# Nanobody design against a Rhodocyclaceae nitrogen fixation protein

The site on this nitrogen fixation protein from a Rhodocyclaceae bacterium poses a mixed chemical problem. An arginine-rich helix, an acidic loop and an exposed strand edge lie among hydrophobic side chains, so a binder must accommodate both charges, backbone hydrogen bonds and nonpolar surface within one small area.

Target sequence: MTRVAIATQGFSQVSRHAGRAREWIVAELAGEGEAFSFVRITLAAEEILHLATEDKPHPLDGVELFVAGSAGEGFVRHMARRGAEVVLTGETDPQRVCELLSSARALPEPGFDPTRVLCRIRDLFSRH

Starting nanobody: QVQLVESGGGLVQAGGSLRLSCAASGITVSDYAMGWYRQAPGKERELVAGIGRFYGTTYYADSVKGRFTISRDNAKNTVYLQMNSLKPEDTAVYYCAAKKRGFGGYFYWGQGTQVTVSS

Predicted starting complex, target first:
Amino acid sequence: MTRVAIATQGFSQVSRHAGRAREWIVAELAGEGEAFSFVRITLAAEEILHLATEDKPHPLDGVELFVAGSAGEGFVRHMARRGAEVVLTGETDPQRVCELLSSARALPEPGFDPTRVLCRIRDLFSRH
Amino acid sequence: QVQLVESGGGLVQAGGSLRLSCAASGITVSDYAMGWYRQAPGKERELVAGIGRFYGTTYYADSVKGRFTISRDNAKNTVYLQMNSLKPEDTAVYYCAAKKRGFGGYFYWGQGTQVTVSS
């Protein structure tokens, strides 16, 4: 079982502000291709990850991977220091994030935009 | 018992390179978030580079980006830090660390290896 936390706004949209996010979807991934389960966690104001300290229990203890739309360098450093991996994604649907993670697939990169995706595809084909 | 053993430190002139190794026993490095920390005299220990367990996502401190590379060889149960374009400011004791259970867990630490960069 791998514990993953997705920063959200209203539990319906992946947040671009992971350090200040209060609304998290925590998923337990059983393995590739397996069903996943999740819970919704609302952090208290003093429990946001920007303010979290190492000296007391935290609702997101045991999370191995944090997912957000964007994050500041300080947040990434903070999570890396605590041994948690941070992945940024352009995917906005937290349920779609869970589906991709459960199948061990890469998440869309940050700044995902249908027109930018088309430009990236053209770039790959023009690399002859 | 968990043991992390660093090697590869030493004295090098500015602009030179070193490769640090961290051989692990008692744990499998692919099951842990692994990291390199350093501590210079009179300063707090700081994270230099990290590699995540899930996707292998790497992190680098701003002061070493583009110069240092963390990597992991699961077959040898070893983590490396390739240090290029070394500066006197990189002089420190370098420690390998393994983080148990992600966020909110605890660290296993190596003994450290000294890196000294002369100008």
């Amino acid at each position: 079982m791998t514990r993953v936390a997705i920063a959200t706004q209203g539990f319906s949209q992946v947040s671009r502000h992971a350090g200040r996010a209060r609304e998290w979807i925590v998923a337990e991934l059983a393995g590739e291709g397996e069903a996943f389960s999740f819970v919704r966690i609302t952090l208290a104001a003093e429990e946001i990850l920007h303010l979290a300290t190492e000296d007391k229990p935290h609702p997101l203890d045991g999370v191995e991977l944090f997912v957000a739309g964007s994050a500041g360098e300080g947040f990434v450093r903070h999570m890396a220091r605590r041994g948690a991996e941070v992945v940024l994604t352009g995917e906005t649907d937290p349920q779609r994030v869970c589906e991709l993670l459960s199948s061990a697939r890469a998440l869309p990169e940050p700044g995902f935009d249908p027109t930018r995706v088309l430009c990236r595809i053209r770039d790959l084909f023009s690399r002859h | 018992q968990v043991q992390l053993v660093e090697s590869g430190g030493g004295l090098v002139q500015a602009g030179g390179s070193l490769r640090l190794s961290c051989a692990a026993s008692g744990i499998t490095v692919s099951d842990y978030a692994m990291g390199w920390y350093r501590q210079a005299p009179g300063k707090e220990r700081e994270l230099v580079a990290g590699i995540g367990r899930f996707y292998g996502t790497t992190y680098y401190a701003d002061s070493v980006k583009g110069r240092f590379t963390i990597s992991r060889d699961n077959a040898k149960n070893t983590v490396y830090l390739q240090m290029n374009s070394l500066k006197p400011e990189d002089t420190a004791v370098y420690y390998c660390a393994a983080k148990k259970r992600g966020f909110g867990g605890y660290f296993y630490w190596g003994q450290g290896t000294q890196v000294t960069v002369s100008s």

Numbering is sequential along each chain and follows no antibody scheme. Initially, the binder's CDR2 lies along the target strand bearing E85, its CDR3 reaches the loop around target G62, and its framework meets the helix around target R81. Every structure and binding outcome here is predicted, and none is measured. Each variant is made from the best design so far, called the parent, and compared with it.

1. G56R/Y59E/K99E alters three binder contacts: G56 bonds through its backbone to target E85, Y59 rests on target R77 and A80, and K99 engages target R82 and G83. The variant scores far below the parent and is dropped. The nanobody docks differently, with R56 at target R105 and A106, E59 at I121 and E99 at F125. No single replacement can be blamed for the move.

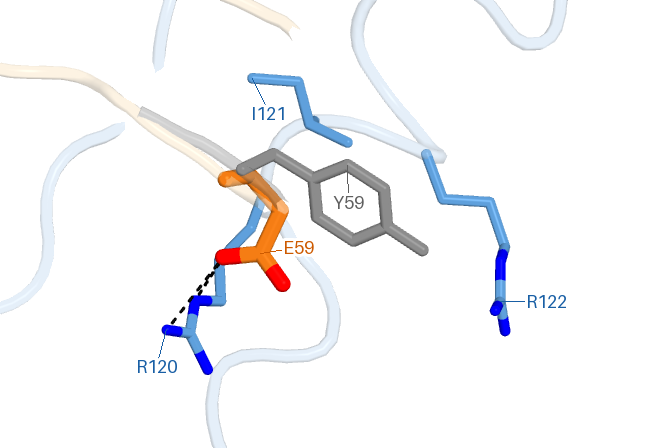
Y59E near target R120, I121 and R122, with the parent laid onto the new pose (old side chain gray, new orange, target residues blue). These views use one predicted model apiece and draw its polar contacts as dashes; the description keeps to bonds found in a majority of the models.

2. F103L changes a CDR3 residue that touches target L49, H58, L60, F66, M79 and R82 and pairs backbones with G62 and V63. The replacement is predicted to be helpful and is carried forward. Leucine gives up L49 and H58 but keeps the rest, while binder F54 gains target L29. A smaller aliphatic group may fit this hydrophobic recess more comfortably than a ring.

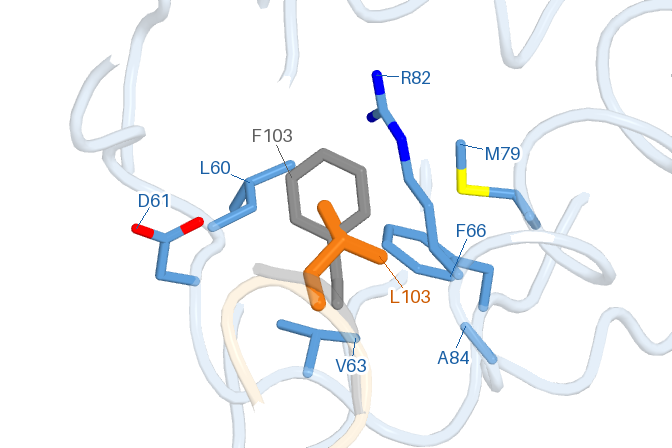
F103L among target L60, F66, M79 and R82.

3. Y55W/T57E/Y59R replaces binder Y55, which lies against target L65, V87 and L101, along with T57, bonded to target E85, and Y59 on the target helix. It scores far below the parent, which stays. No reliable pose emerges to explain why, though placing glutamate beside target E85 and arginine beside target R77 could cause repulsion.

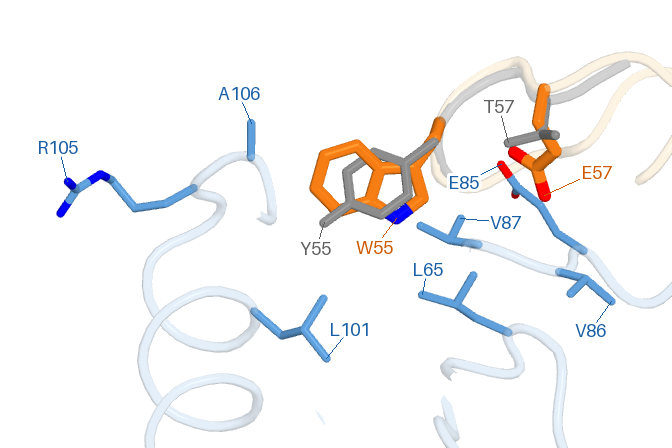
Y55W and T57E, laid onto the parent's pose, near target L65, E85, V87 and L101.

4. K99N/L103I exchanges the binder lysine that hydrogen-bonds to the backbone of target R82 and the leucine in the recess. The pair scores above the parent and succeeds it. N99 touches only target G83, while I103 trades target M79 for D61 and retains the backbone pairing. Isoleucine's branching may suit this backbone shape, but the two effects cannot be separated.

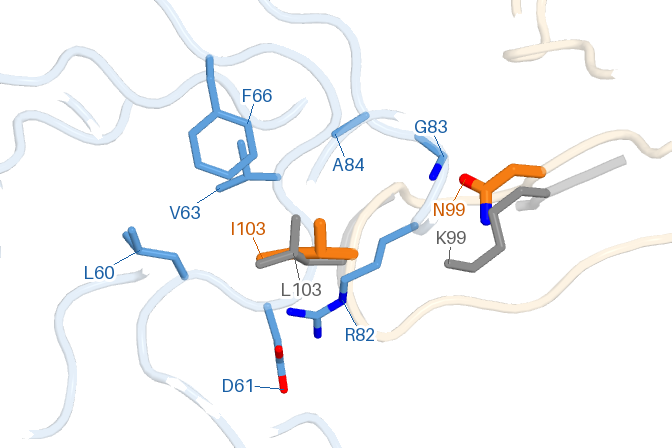
K99N and L103I with target L60, D61, F66, R82 and G83.

5. Y55V/T57S shrinks two CDR2 residues that bond to target E85. Y55 also covers target L65, V87 and L101 and bonds to the backbone of R105. The combination is predicted to be harmful and is set aside. Both positions keep their E85 bonds, but valine loses the tyrosine's other partners, probably because it is too short.

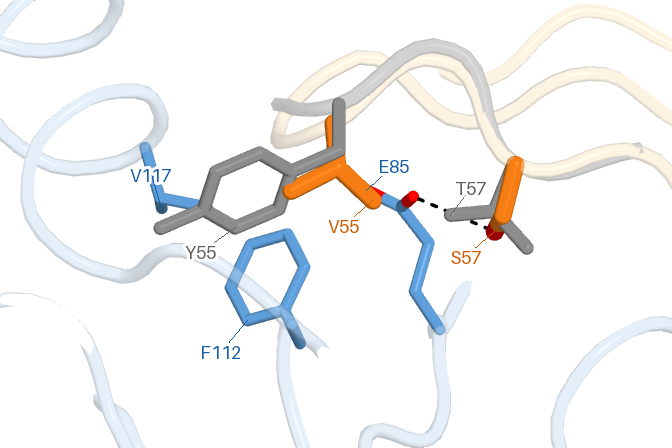
Y55V and T57S near target E85, F112 and V117, with the parent laid onto the new pose.

6. F54S puts a small polar residue where the binder's ring meets target T2 and L65. The result is far below the parent, so F54 stays. Serine preserves only the backbone bond to target E85, and neighboring binder Y55 loses its bond to target R105. Nonpolar contact at position 54 seems to help seat the loop.

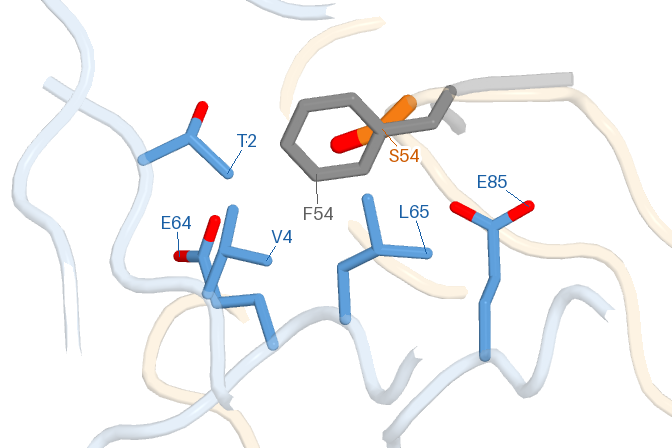
F54S beside target T2, E64, L65 and E85.

7. F54R/T57W replaces that same ring over target T2 and L65, plus the threonine against target E85. Predicted to be very harmful, the pair is discarded. The complex has no dependable arrangement. A charge against L65 or excess bulk beside E85 could be responsible.

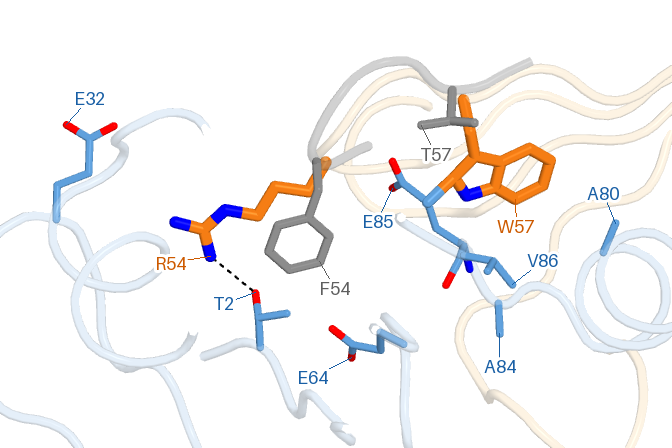
F54R and T57W near target T2, E64, A80 and E85.

8. Y55V alone removes the binder's ring from target L65, V87 and L101. It scores far below the parent and is not kept. Valine only grazes target E85 and V87, and binder G56 loses its backbone bond to E85. The tyrosine therefore appears to anchor this stretch of CDR2. Why the penalty is milder alongside T57S in variant 5 is uncertain, although the E85 bonds survive there.

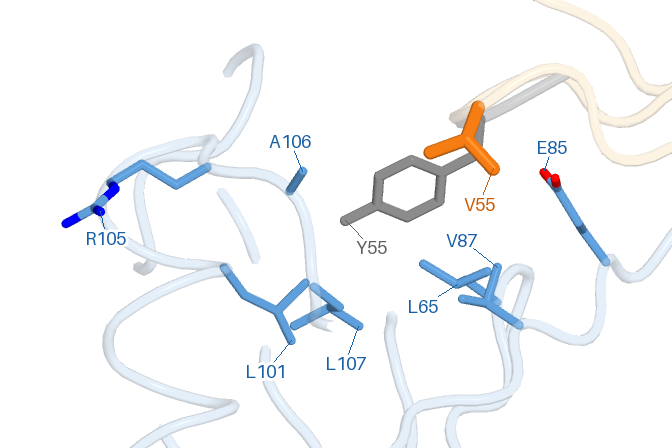
Y55V with target L65, E85, V87, L101 and R105.

9. N99D turns the binder amide resting on target G83 into a carboxylate of similar size. This is predicted to be strongly harmful, and asparagine remains. The G83 contact persists, but binder Y37 loses its bond to the backbone of target R81, and binder I103 leaves target L60 and D61. Negative charge may be poorly tolerated near the backbone carbonyls at the helix end, despite the nearby arginines.

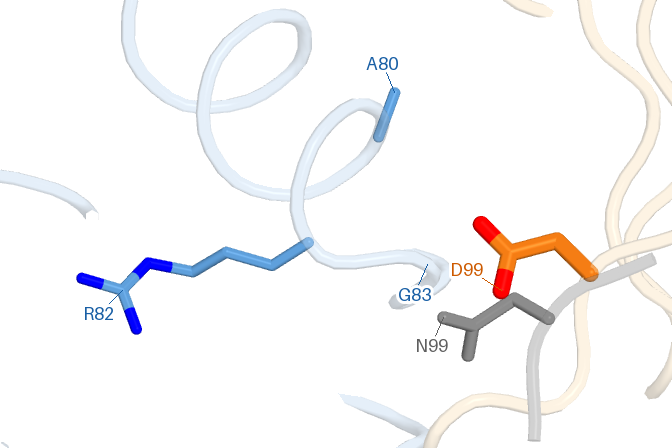
N99D beside target A80, R82 and G83.

10. G56R/Y59S/F107V changes the binder glycine bonded to target E85, the tyrosine on R77 and A80, and the phenylalanine on R82. The variant falls far below the parent and is dropped. R56 keeps the backbone bond, but S59 and V107 largely let go of the helix. Binder Y60 and D62 gain bonds to target R77, while bonds to target T2 and R105 disappear. Lost aromatic cover on the helix is one plausible cause.

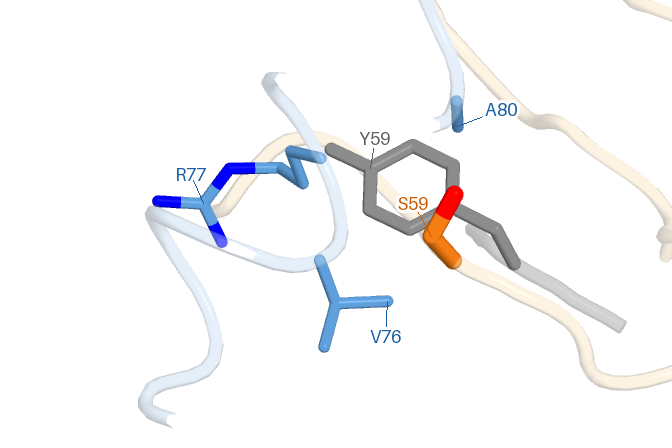
Y59S facing target V76, R77 and A80.

11. R53P/I103F removes a binder arginine that bonds to target T2 and E85 and forms a salt bridge with E64, and returns phenylalanine to the recess by target L60 and F66. It scores below the parent, which is retained. Proline, lacking both charge and a backbone NH, only brushes E85. F103 again reaches target L49 and H58, as it does in the starting design. Either replacement could contribute to the decline.

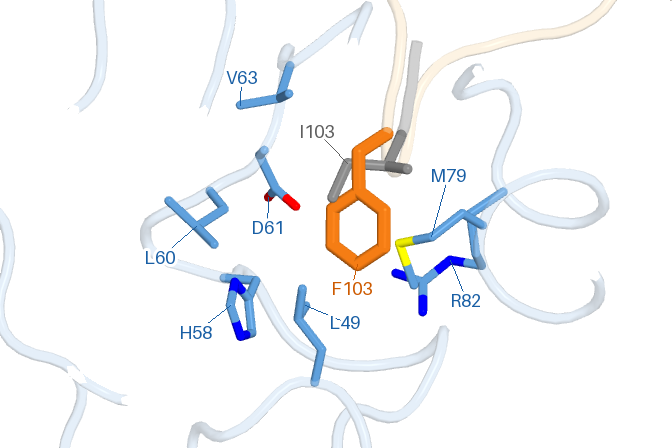
I103F among target L49, H58, V63, M79 and R82.

12. G52K adds a long side chain where the binder has only glancing contact with target E85. The replacement is predicted to be severely harmful, so glycine stays. Although a salt bridge looks possible, no credible pose results. There may be no room for lysine, or the loop may need glycine's flexibility.

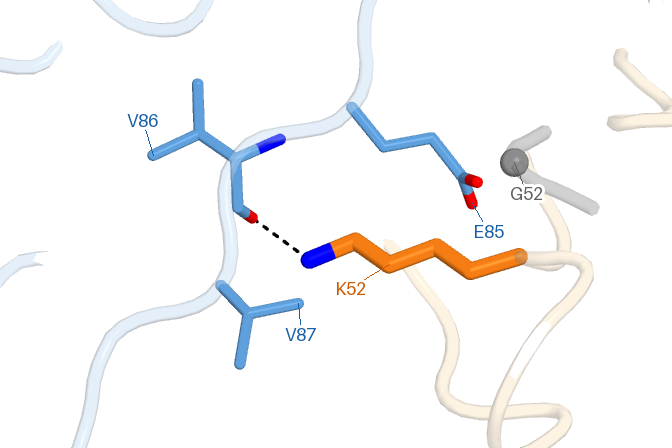
G52K next to target E85, V86 and V87.

13. F54V/T57S/R101G trims the binder ring on target T2 and L65, the threonine on E85, and an arginine that hardly contacts target G62, V63 and E64. It scores above the parent and is carried forward. V54 keeps T2 and L65 and adds E64, S57 retains the E85 hydrogen bonds, and G101 stays peripheral. Binder Y55 shifts its bond from the backbone of target R105 to that of L107. Valine apparently supplies the nonpolar contact that serine lacks at 54, though no replacement can take sole credit.

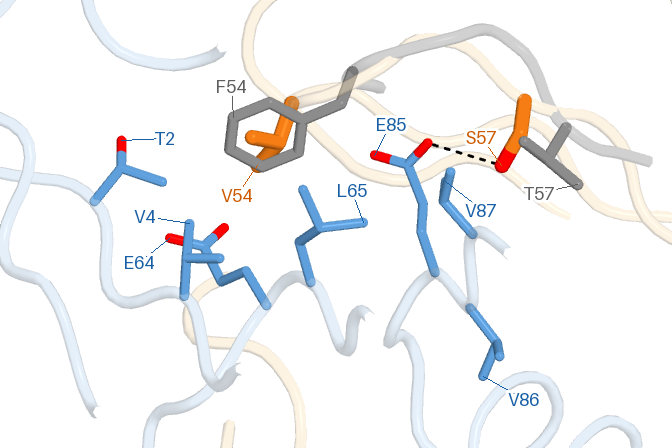
F54V and T57S with target T2, E64, L65 and E85.

14. V54E introduces an acid where the binder's valine touches target T2, E64 and L65. Scoring far below the parent, it is discarded. No trustworthy pose is found. A carboxylate would probably be repelled by E64 and poorly solvated against L65, consistent with the other polar replacements here.

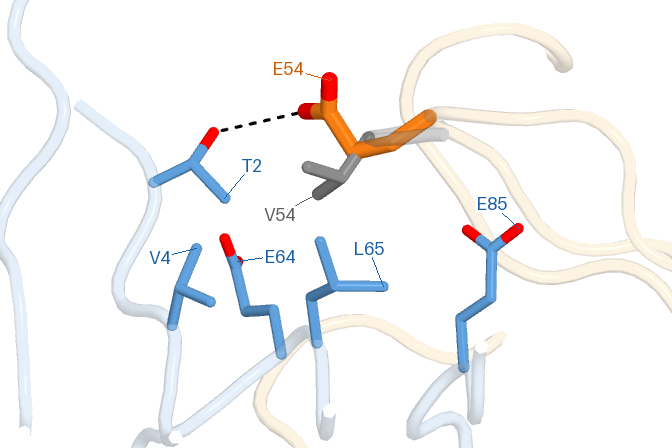
V54E near target T2, E64, L65 and E85.

15. R53F/G56D/I103F replaces the binder arginine paired with target T2 and E64, the glycine on E85, and the isoleucine in the recess. The set is predicted to be highly harmful, and the parent stands. F53 touches E64 without a salt bridge, D56 keeps its backbone bond, and F103 reaches target L49 and H58 but loses L60 and D61. Binder V54 and Y55 also shed contacts. Removing a positive charge and adding a negative one near two target glutamates may explain part of the loss.

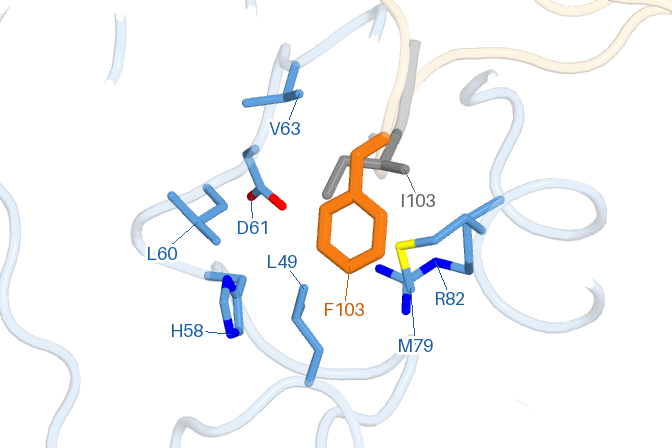
I103F with target L49, H58, L60, D61 and M79.

The best design overall is variant 13, which carries F54V/T57S/K99N/R101G/F103I relative to the start. It scores far above the starting nanobody, and its interface is predicted with confidence.

Final sequence: QVQLVESGGGLVQAGGSLRLSCAASGITVSDYAMGWYRQAPGKERELVAGIGRVYGSTYYADSVKGRFTISRDNAKNTVYLQMNSLKPEDTAVYYCAANKGGIGGYFYWGQGTQVTVSS

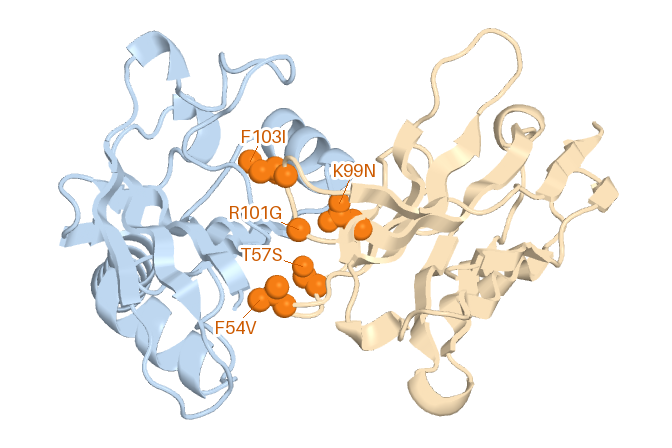
The final complex, with the target pale blue, the binder pale orange and side chains that differ from the start as orange spheres.

The predictions favor a binder whose residues 54 to 57 hydrogen-bond through their backbone to target E85. Position 54 suits a hydrophobe such as valine or phenylalanine against target L65, position 55 a tyrosine reaching target V87 and L101, and position 57 a small hydroxyl side chain. In CDR3, they favor leucine or isoleucine at 103, paired with the backbone of target G62 and V63, and asparagine over aspartate at 99. Keeping binder R53 against target E64, and binder Y59 and F107 on the helix, also looks favorable, though that evidence comes only from combined replacements. The changes to avoid are polar or charged residues at 54, shortening 55 to valine, an acid at 99 and a long side chain such as lysine at 52.